Side-chain swaps in a minibinder against a Calditrichota phosphoesterase

A phenylalanine on a helix of this Calditrichota phosphoesterase offers a binder an aromatic ring to lean on, beside a second helix that mixes small alanines with acidic side chains. All structures and binding effects described here come from computational prediction, and none has been measured.

Target sequence: MKVGLISDTHGYLAPEVFSIFEGVELILHAGDIGNEQVIAELSAIAPVKAVYGNSDRFPLVSRYKRMNFFRLQKFYVCLTHIVSSPKTFAFQLFKMDKNVDVVIFGHTHRAEQARFKDILFVNPGSASQPRYGKAKSVAIMVVSNENIKVDFKYF

Starting binder, 88 residues: NSESSTPAGQAAAKEAFRRLMEAIETGEPSFEDSKRLVAILRENNNKLRKEFAMKLREAKPRLSPEAVRIFTEALIQVGEEEYRRRLQ

Co-folded model of the target and the binder:
């Protein structure tokens, strides 16, 4: 299963995303969407699941949740905007009795992945507003029966 | 109209889509044009949906806020229907 990971679009979807996400079966947006038109444009590529971020306003904050949990094959996924640290967030998930395999997040505009215990944390970076001197980014997540692989795409 | 995969059916759908995109670009789509476009987007693959999304982006400054909202919502709804149908 091929999944597009995107975050921090802030109201603009770069045209490169349309070709990078060609053939994805699902898109996950980790917040700071900016407006509903970004979701509409992504929806033309594949189905979209999203959360709102700290800069999102009405109507996005009434259409989407702050945090979303769902399964992709055997893997339990948490989609959220802000993760202060993998360790702190893993403790919060434990307190919620959530046995999560993958956390997809944003906010920092930094493309990165990390593991804490058996949890994979993935930030696709910002598709529109990278950190100073950095490229825009998204990620492709391939979910198989046995594992998850993440490939970052810079443009 | 249960099958639009024939060459003639595809040509008719492309022409209807072209005319509707022209109406959107002039900023004067009717309610009936909006309904026909949604039906075309539901019946066709992602190629026409992608073309519509790009045209909507380009036409947005010339469209009324209501037209933008209607077409934006249509794309979101079509994507959500696809998710329920395929992924559950």
């Amino acid at each position: 299963m091929k999944v597009g990971l995107i975050s921090d679009t802030h109201g603009y979807l770069a045209p490169e995303v349309f070709s990078i996400f060609e053939g994805v079966e699902l898109i996950l947006h980790a917040g700071d969407i900016g407006n509903e038109q970004v979701i509409a444009e992504l929806s033309a590529i594949a189905p979209v699941k999203a959360v709102y971020g700290n800069s999102d306003r009405f109507p996005l904050v009434s259409r989407y949740k702050r945090m979303n949990f769902f399964r992709l094959q055997k893997f339990y996924v948490c989609l959220t905007h802000i993760v202060s640290s993998p360790k702190t967030f893993a403790f919060q998930l434990f307190k919620m009795d959530k046995n999560v395999d993958v956390v997809i997040f944003g906010h920092t505009h930094r493309a990165e992945q990390a593991r804490f215990k058996d949890i994979l944390f993935v930030n696709p970076g910002s598709a529109s507003q990278p950190r100073y001197g950095k490229a825009k980014s998204v990620a492709i997540m391939v979910v198989s029966n046995e594992n998850i692989k993440v490939d970052f795409k810079y443009f | 109209n249960s099958e639009s995969s024939t060459p003639a059916g595809q040509a008719a759908a492309k022409e209807a889509f072209r005319r509707l995109m022209e109406a959107i670009e002039t900023g004067e789509p009717s309610f009936e044009d909006s309904k026909r476009l949604v039906a075309i987007l539901r019946e066709n693959n992602n190629k026409l949906r992608k073309e519509f999304a790009m045209k909507l982006r380009e036409a947005k400054p010339r469209l009324s806020p209501e037209a933008v909202r209607i077409f934006t919502e249509a794309l979101i709804q079509v994507g959500e229907e696809e998710y329920r149908r395929r992924l559950q």

The binder initially uses its third and fourth helices. Helix 3 covers that phenylalanine, target F18, along with target E41 and A44, while helix 4 runs from target E36 and A40 toward L26 and M1. Each design is compared with the template it is made from, the best design so far.

The first design, L37N in binder helix 2, is predicted to boost binding greatly and becomes the template. Neither side chain keeps a contact with the target. Elsewhere, binder R49 gains hydrogen bonds to the backbone of target S43 and A44, while binder N46 loses one to target I45. The polar replacement may act indirectly, changing how the binder's helices settle.

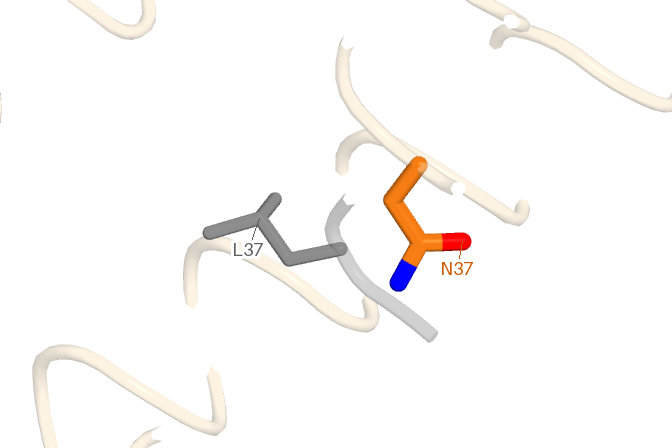
The binder swap L37N, old side chain gray and new orange, with no target residue (blue in other close-ups) near enough to draw. Each close-up shows one of several predicted models, with close polar atoms joined by dashes; the text goes by what most predictions agree on, which may be fewer bonds.

Combining Q10R in helix 1 with F71Y in helix 4 comes out behind in the prediction. Neither position has a steady target contact before or after, so the interface contacts do not explain the loss.

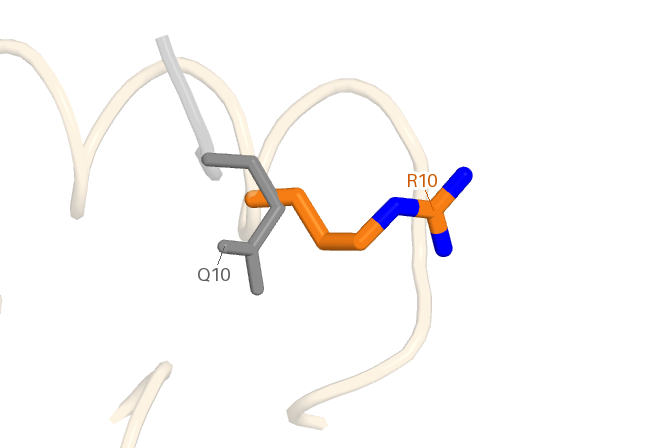
The binder swap Q10R, with no target residue within drawing range.

R57H in helix 3, together with E82D in helix 4, is predicted to be strongly deleterious. In the template, binder R57 forms a hydrogen bond to the backbone of target L13 and a salt bridge with target E41, while binder E82 rests against target P47. The variant cannot be placed reliably. Both replacements are shorter and histidine is usually uncharged, so lost reach or charge could be responsible.

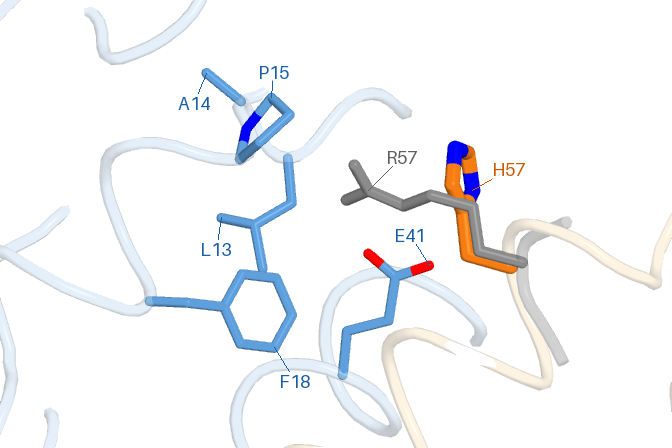
R57H laid onto the template's pose, beside target L13, A14, P15, F18 and E41.

The design pairing R49S in helix 3 with T72Y in helix 4 comes out ahead in the prediction. Serine keeps a hydrogen bond to the backbone of target A44 but gives up the one to S43. Tyrosine retains threonine's contacts with target E36 and A40, adding packing and a hydrogen bond at Q37. Binder R42 also engages target A44 and the I45 backbone. Broader coverage of this target helix may explain the gain, though neither swap is isolated. Both join L37N in the template.

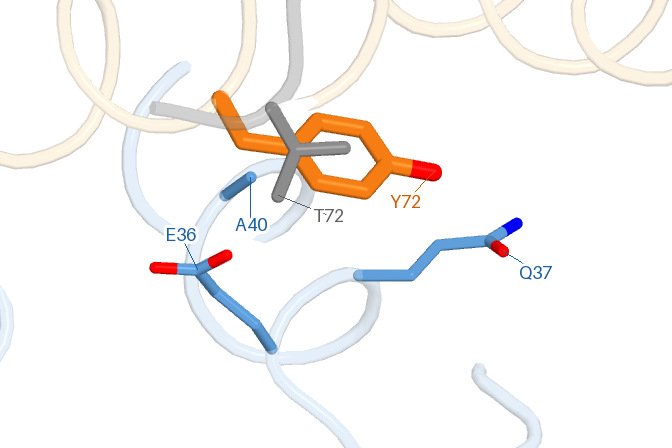
T72Y with target E36, Q37 and A40.

E80D in helix 4 is predicted to be neutral, and the template stays. The shorter acid loses glutamate's salt bridge with target R63 and only grazes target V48 and R63. Binder I76 gains contact with that arginine, so the bridge may be either dispensable or compensated.

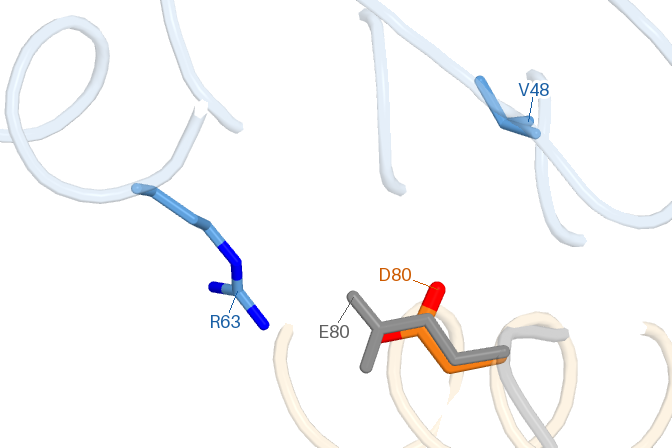
E80D near target V48 and R63.

Swapping in R42W in helix 2 and S49F in helix 3 is predicted to diminish binding sharply. The original residues donate hydrogen bonds to the backbone of target I45 and A44, respectively, and the variant has no dependable bound arrangement. Two rigid rings may be hard to fit around this end of the target helix.

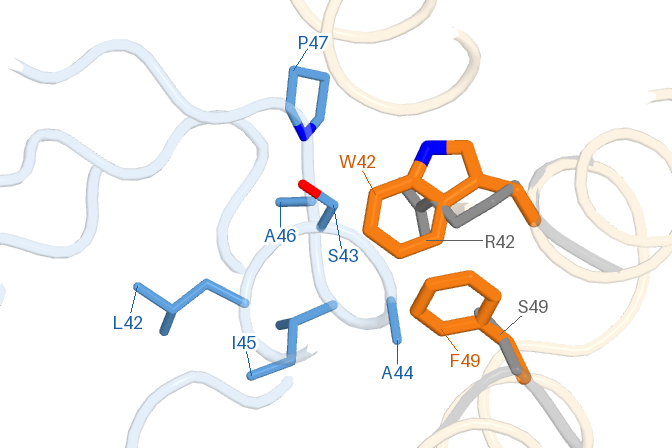
R42W and S49F overlaid on the template's pose, with target L42 through P47.

A53F in helix 3 comes out far behind in the prediction. Alanine only brushes target F18, E41 and A44, whereas phenylalanine presses against F18 and E41. However, binder M54 loses target F18 and binder K50 loses target I45. The ring seems to win its contacts by displacing its neighbours.

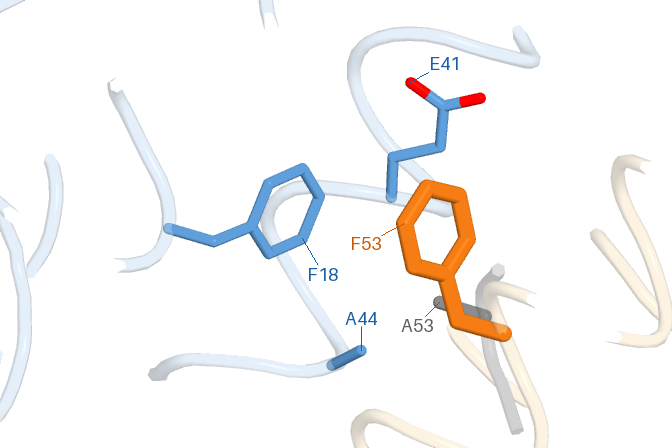
A53F facing target F18, E41 and A44.

Together, N1M at the binder's amino terminus and N46R in helix 3 leave predicted binding about the same. Methionine loses asparagine's faint contact with target G23 and V24. Arginine replaces light contact with target A44 and I45 with a hydrogen bond to the V24 backbone. The added bond brings no net advantage, and neither swap is kept.

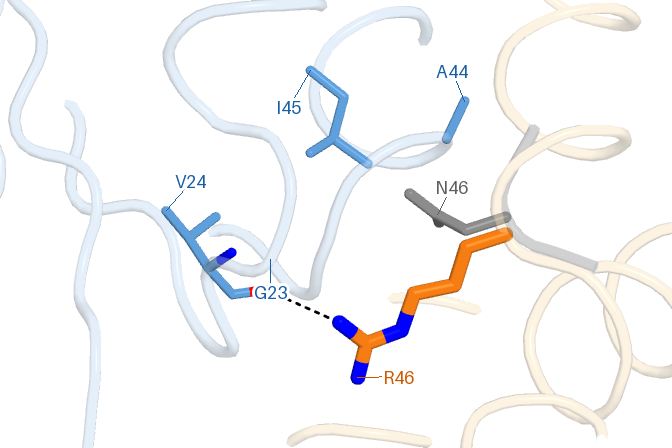
N46R with target G23, V24, A44 and I45.

N1D alone is predicted to be neutral and is not carried forward. Aspartate holds no steady target contact, suggesting that the terminal asparagine's glancing approach to target G23 and V24 contributes little.

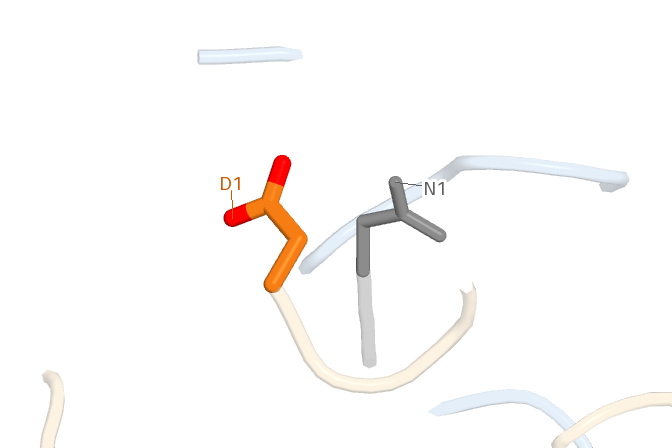
N1D with the old binder laid onto the new pose and no target residue close enough to show.

The design with R42M and Y72G is predicted to diminish binding. Methionine lies against target S43 but cannot supply arginine's hydrogen bond to the I45 backbone. Glycine gives up tyrosine's contacts with target E36 and Q37 and scarcely reaches A40. Either loss could account for the decline.

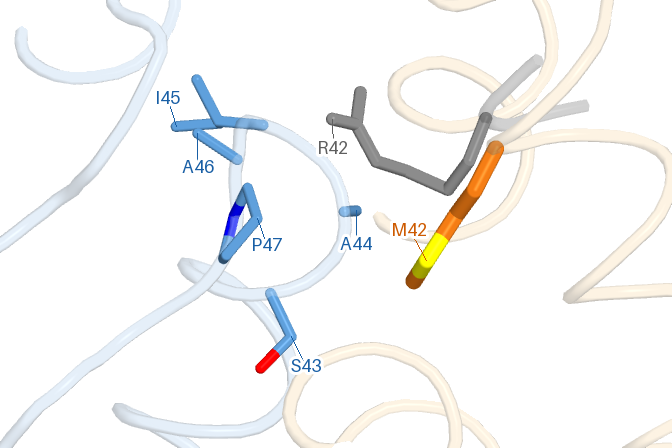
R42M beside target S43, A44, I45, A46 and P47.

M54F in helix 3 with L75K in helix 4 is predicted to be highly deleterious. In the template, binder M54 meets target F18, and binder L75 covers target A40 and A44. No trustworthy pose emerges for the variant. Burying a lysine charge against two alanines is a plausible cost, although the stiffer ring at binder position 54 could also interfere.

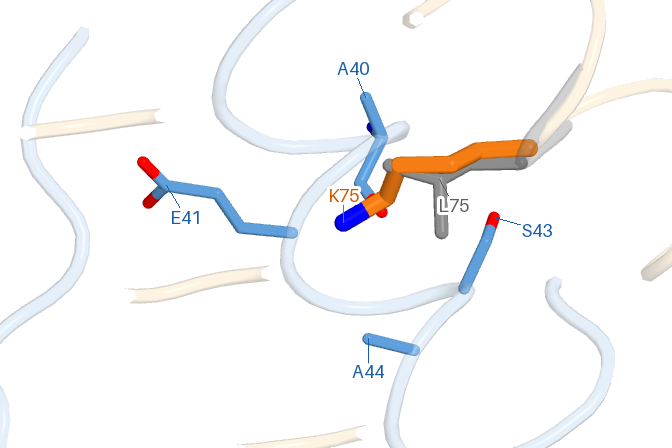
L75K placed on the template's pose, with target A40, E41, S43 and A44.

K50W in helix 3 plus L87V in helix 4 comes out level in the prediction, leaving the template unchanged. Tryptophan keeps lysine's contacts with target F18 and I45 and adds L13, P15 and E41, while binder M54 shifts from target F18 to E41. Valine retains target M1 but loses L26. Gains and losses may cancel, or each may matter little.

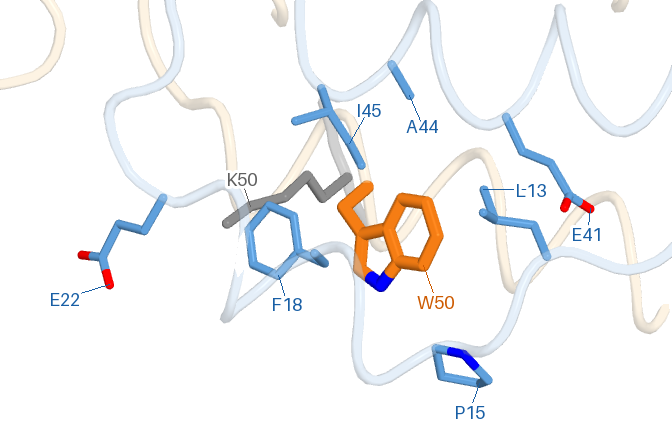
K50W among target L13, P15, F18, E22, E41, A44 and I45.

Y72Q is predicted to be neutral, so tyrosine stays. Glutamine still sits against target Q37 and A40, without the E36 contact or the hydrogen bond to Q37. Neither that bond nor the aromatic ring therefore appears essential to the template's performance.

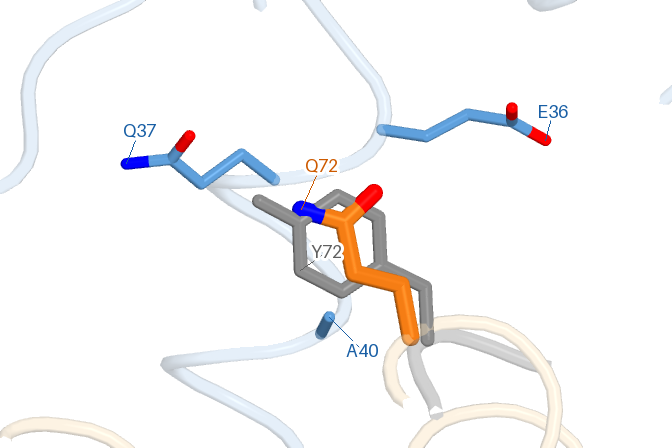
Y72Q against target E36, Q37 and A40.

Pairing R42W with K50L comes out behind in the prediction. Tryptophan spreads over target I45, A46 and P47 and bonds to the backbone of S43, whereas arginine bonds to that of I45. Leucine keeps target F18 but loses I45. The ring's wider contact may be a poor substitute for arginine's, though this design alone cannot separate the swaps.

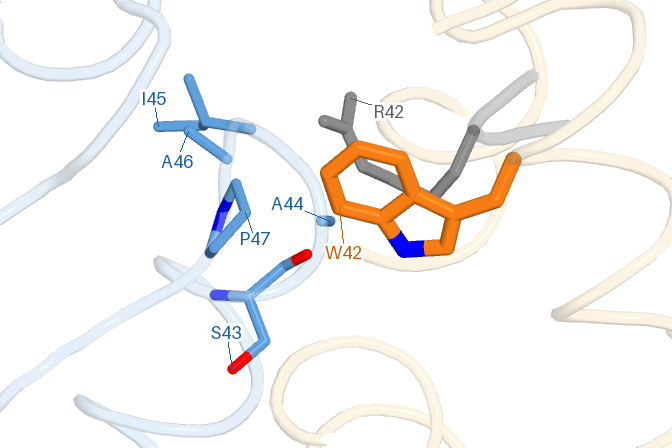
R42W alongside target S43, A44, I45, A46 and P47.

L87F, near the end of helix 4, makes little difference to predicted binding and is not adopted. Both side chains nestle against target M1 and L26, so this patch on the target's strands seems to accept extra hydrophobic bulk without rewarding it.

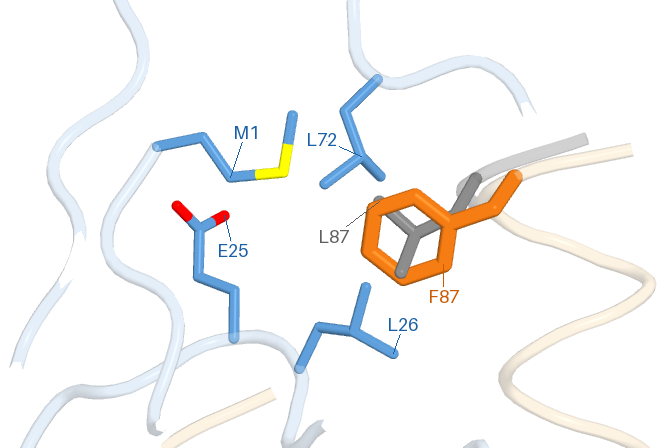
L87F with target M1, E25, L26 and L72.

The combination of N1H and K50L is predicted to be neutral, and the template is retained. Histidine makes no lasting target contact, while leucine keeps target F18 and I45 and adds A44. Lysine's hydrocarbon stem may thus matter more here than its charge. This also points to R42W as the likelier liability in its earlier pairing with K50L.

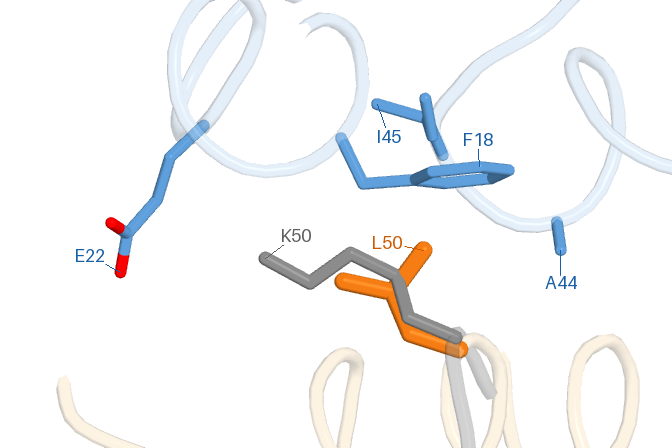
K50L near target F18, E22, A44 and I45.

R42G with Y72N is predicted to be deleterious. Glycine drops arginine's contacts with target A44 and I45, and asparagine keeps only the packing against target Q37 and A40. Because the neutral Y72Q has those same contacts, removing binder R42 is the more likely cause, although it is never swapped alone.

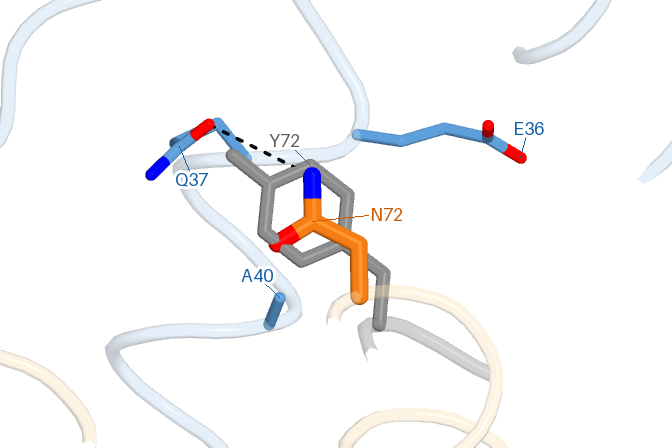
Y72N beside target E36, Q37 and A40.

E73D in helix 4 comes out even with the template in the prediction and is not kept. Either acid forms a salt bridge with target R63 while lying near the like charge of target E36, so the balance of attraction and repulsion probably changes little.

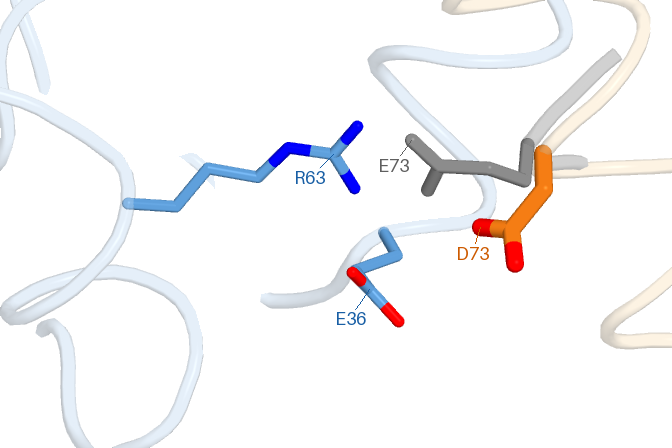
E73D with target E36 and R63.

The best design overall carries L37N, R49S and T72Y. It comes out far ahead of the starting binder in the prediction, with a confidently modelled interface.

Final sequence: NSESSTPAGQAAAKEAFRRLMEAIETGEPSFEDSKRNVAILRENNNKLSKEFAMKLREAKPRLSPEAVRIFYEALIQVGEEEYRRRLQ

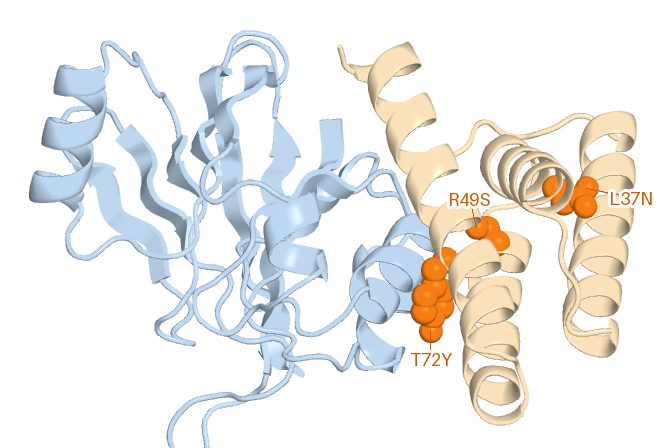
The whole final complex, target pale blue and binder pale orange, with side chains that differ from the start as orange spheres.

The predictions favor a binder that covers the target helix from E36 to I45 with nonpolar surface and offers hydrogen bond donors to the backbone at its end. Binder L75 and I76 supply the aliphatic cover around target A40, and binder R42 and S49 supply the donors. Binder K50 and M54 lay flexible chains against target F18, while the long, positive R57 links target E41 and the L13 backbone. Farther along, binder E73 and E80 pair with target R63, and binder E82, Y83, R86 and L87 extend the interface over target P47, K49, E25, L26 and M1.

On the binder, the modelled preference is for asparagine over leucine at position 37, away from the interface, and for a small residue at 53. Position 72 accepts tyrosine or glutamine, 50 and 87 accept several side chains with hydrocarbon surface, and 73 and 80 accept either acid. The clearest swap to avoid is A53F. Evidence from paired swaps also argues against replacing R42, shortening R57 and E82, putting a charge at 75, or placing rings at 49 or 54. Added bulk and extra contacts do not by themselves improve predicted binding at this site.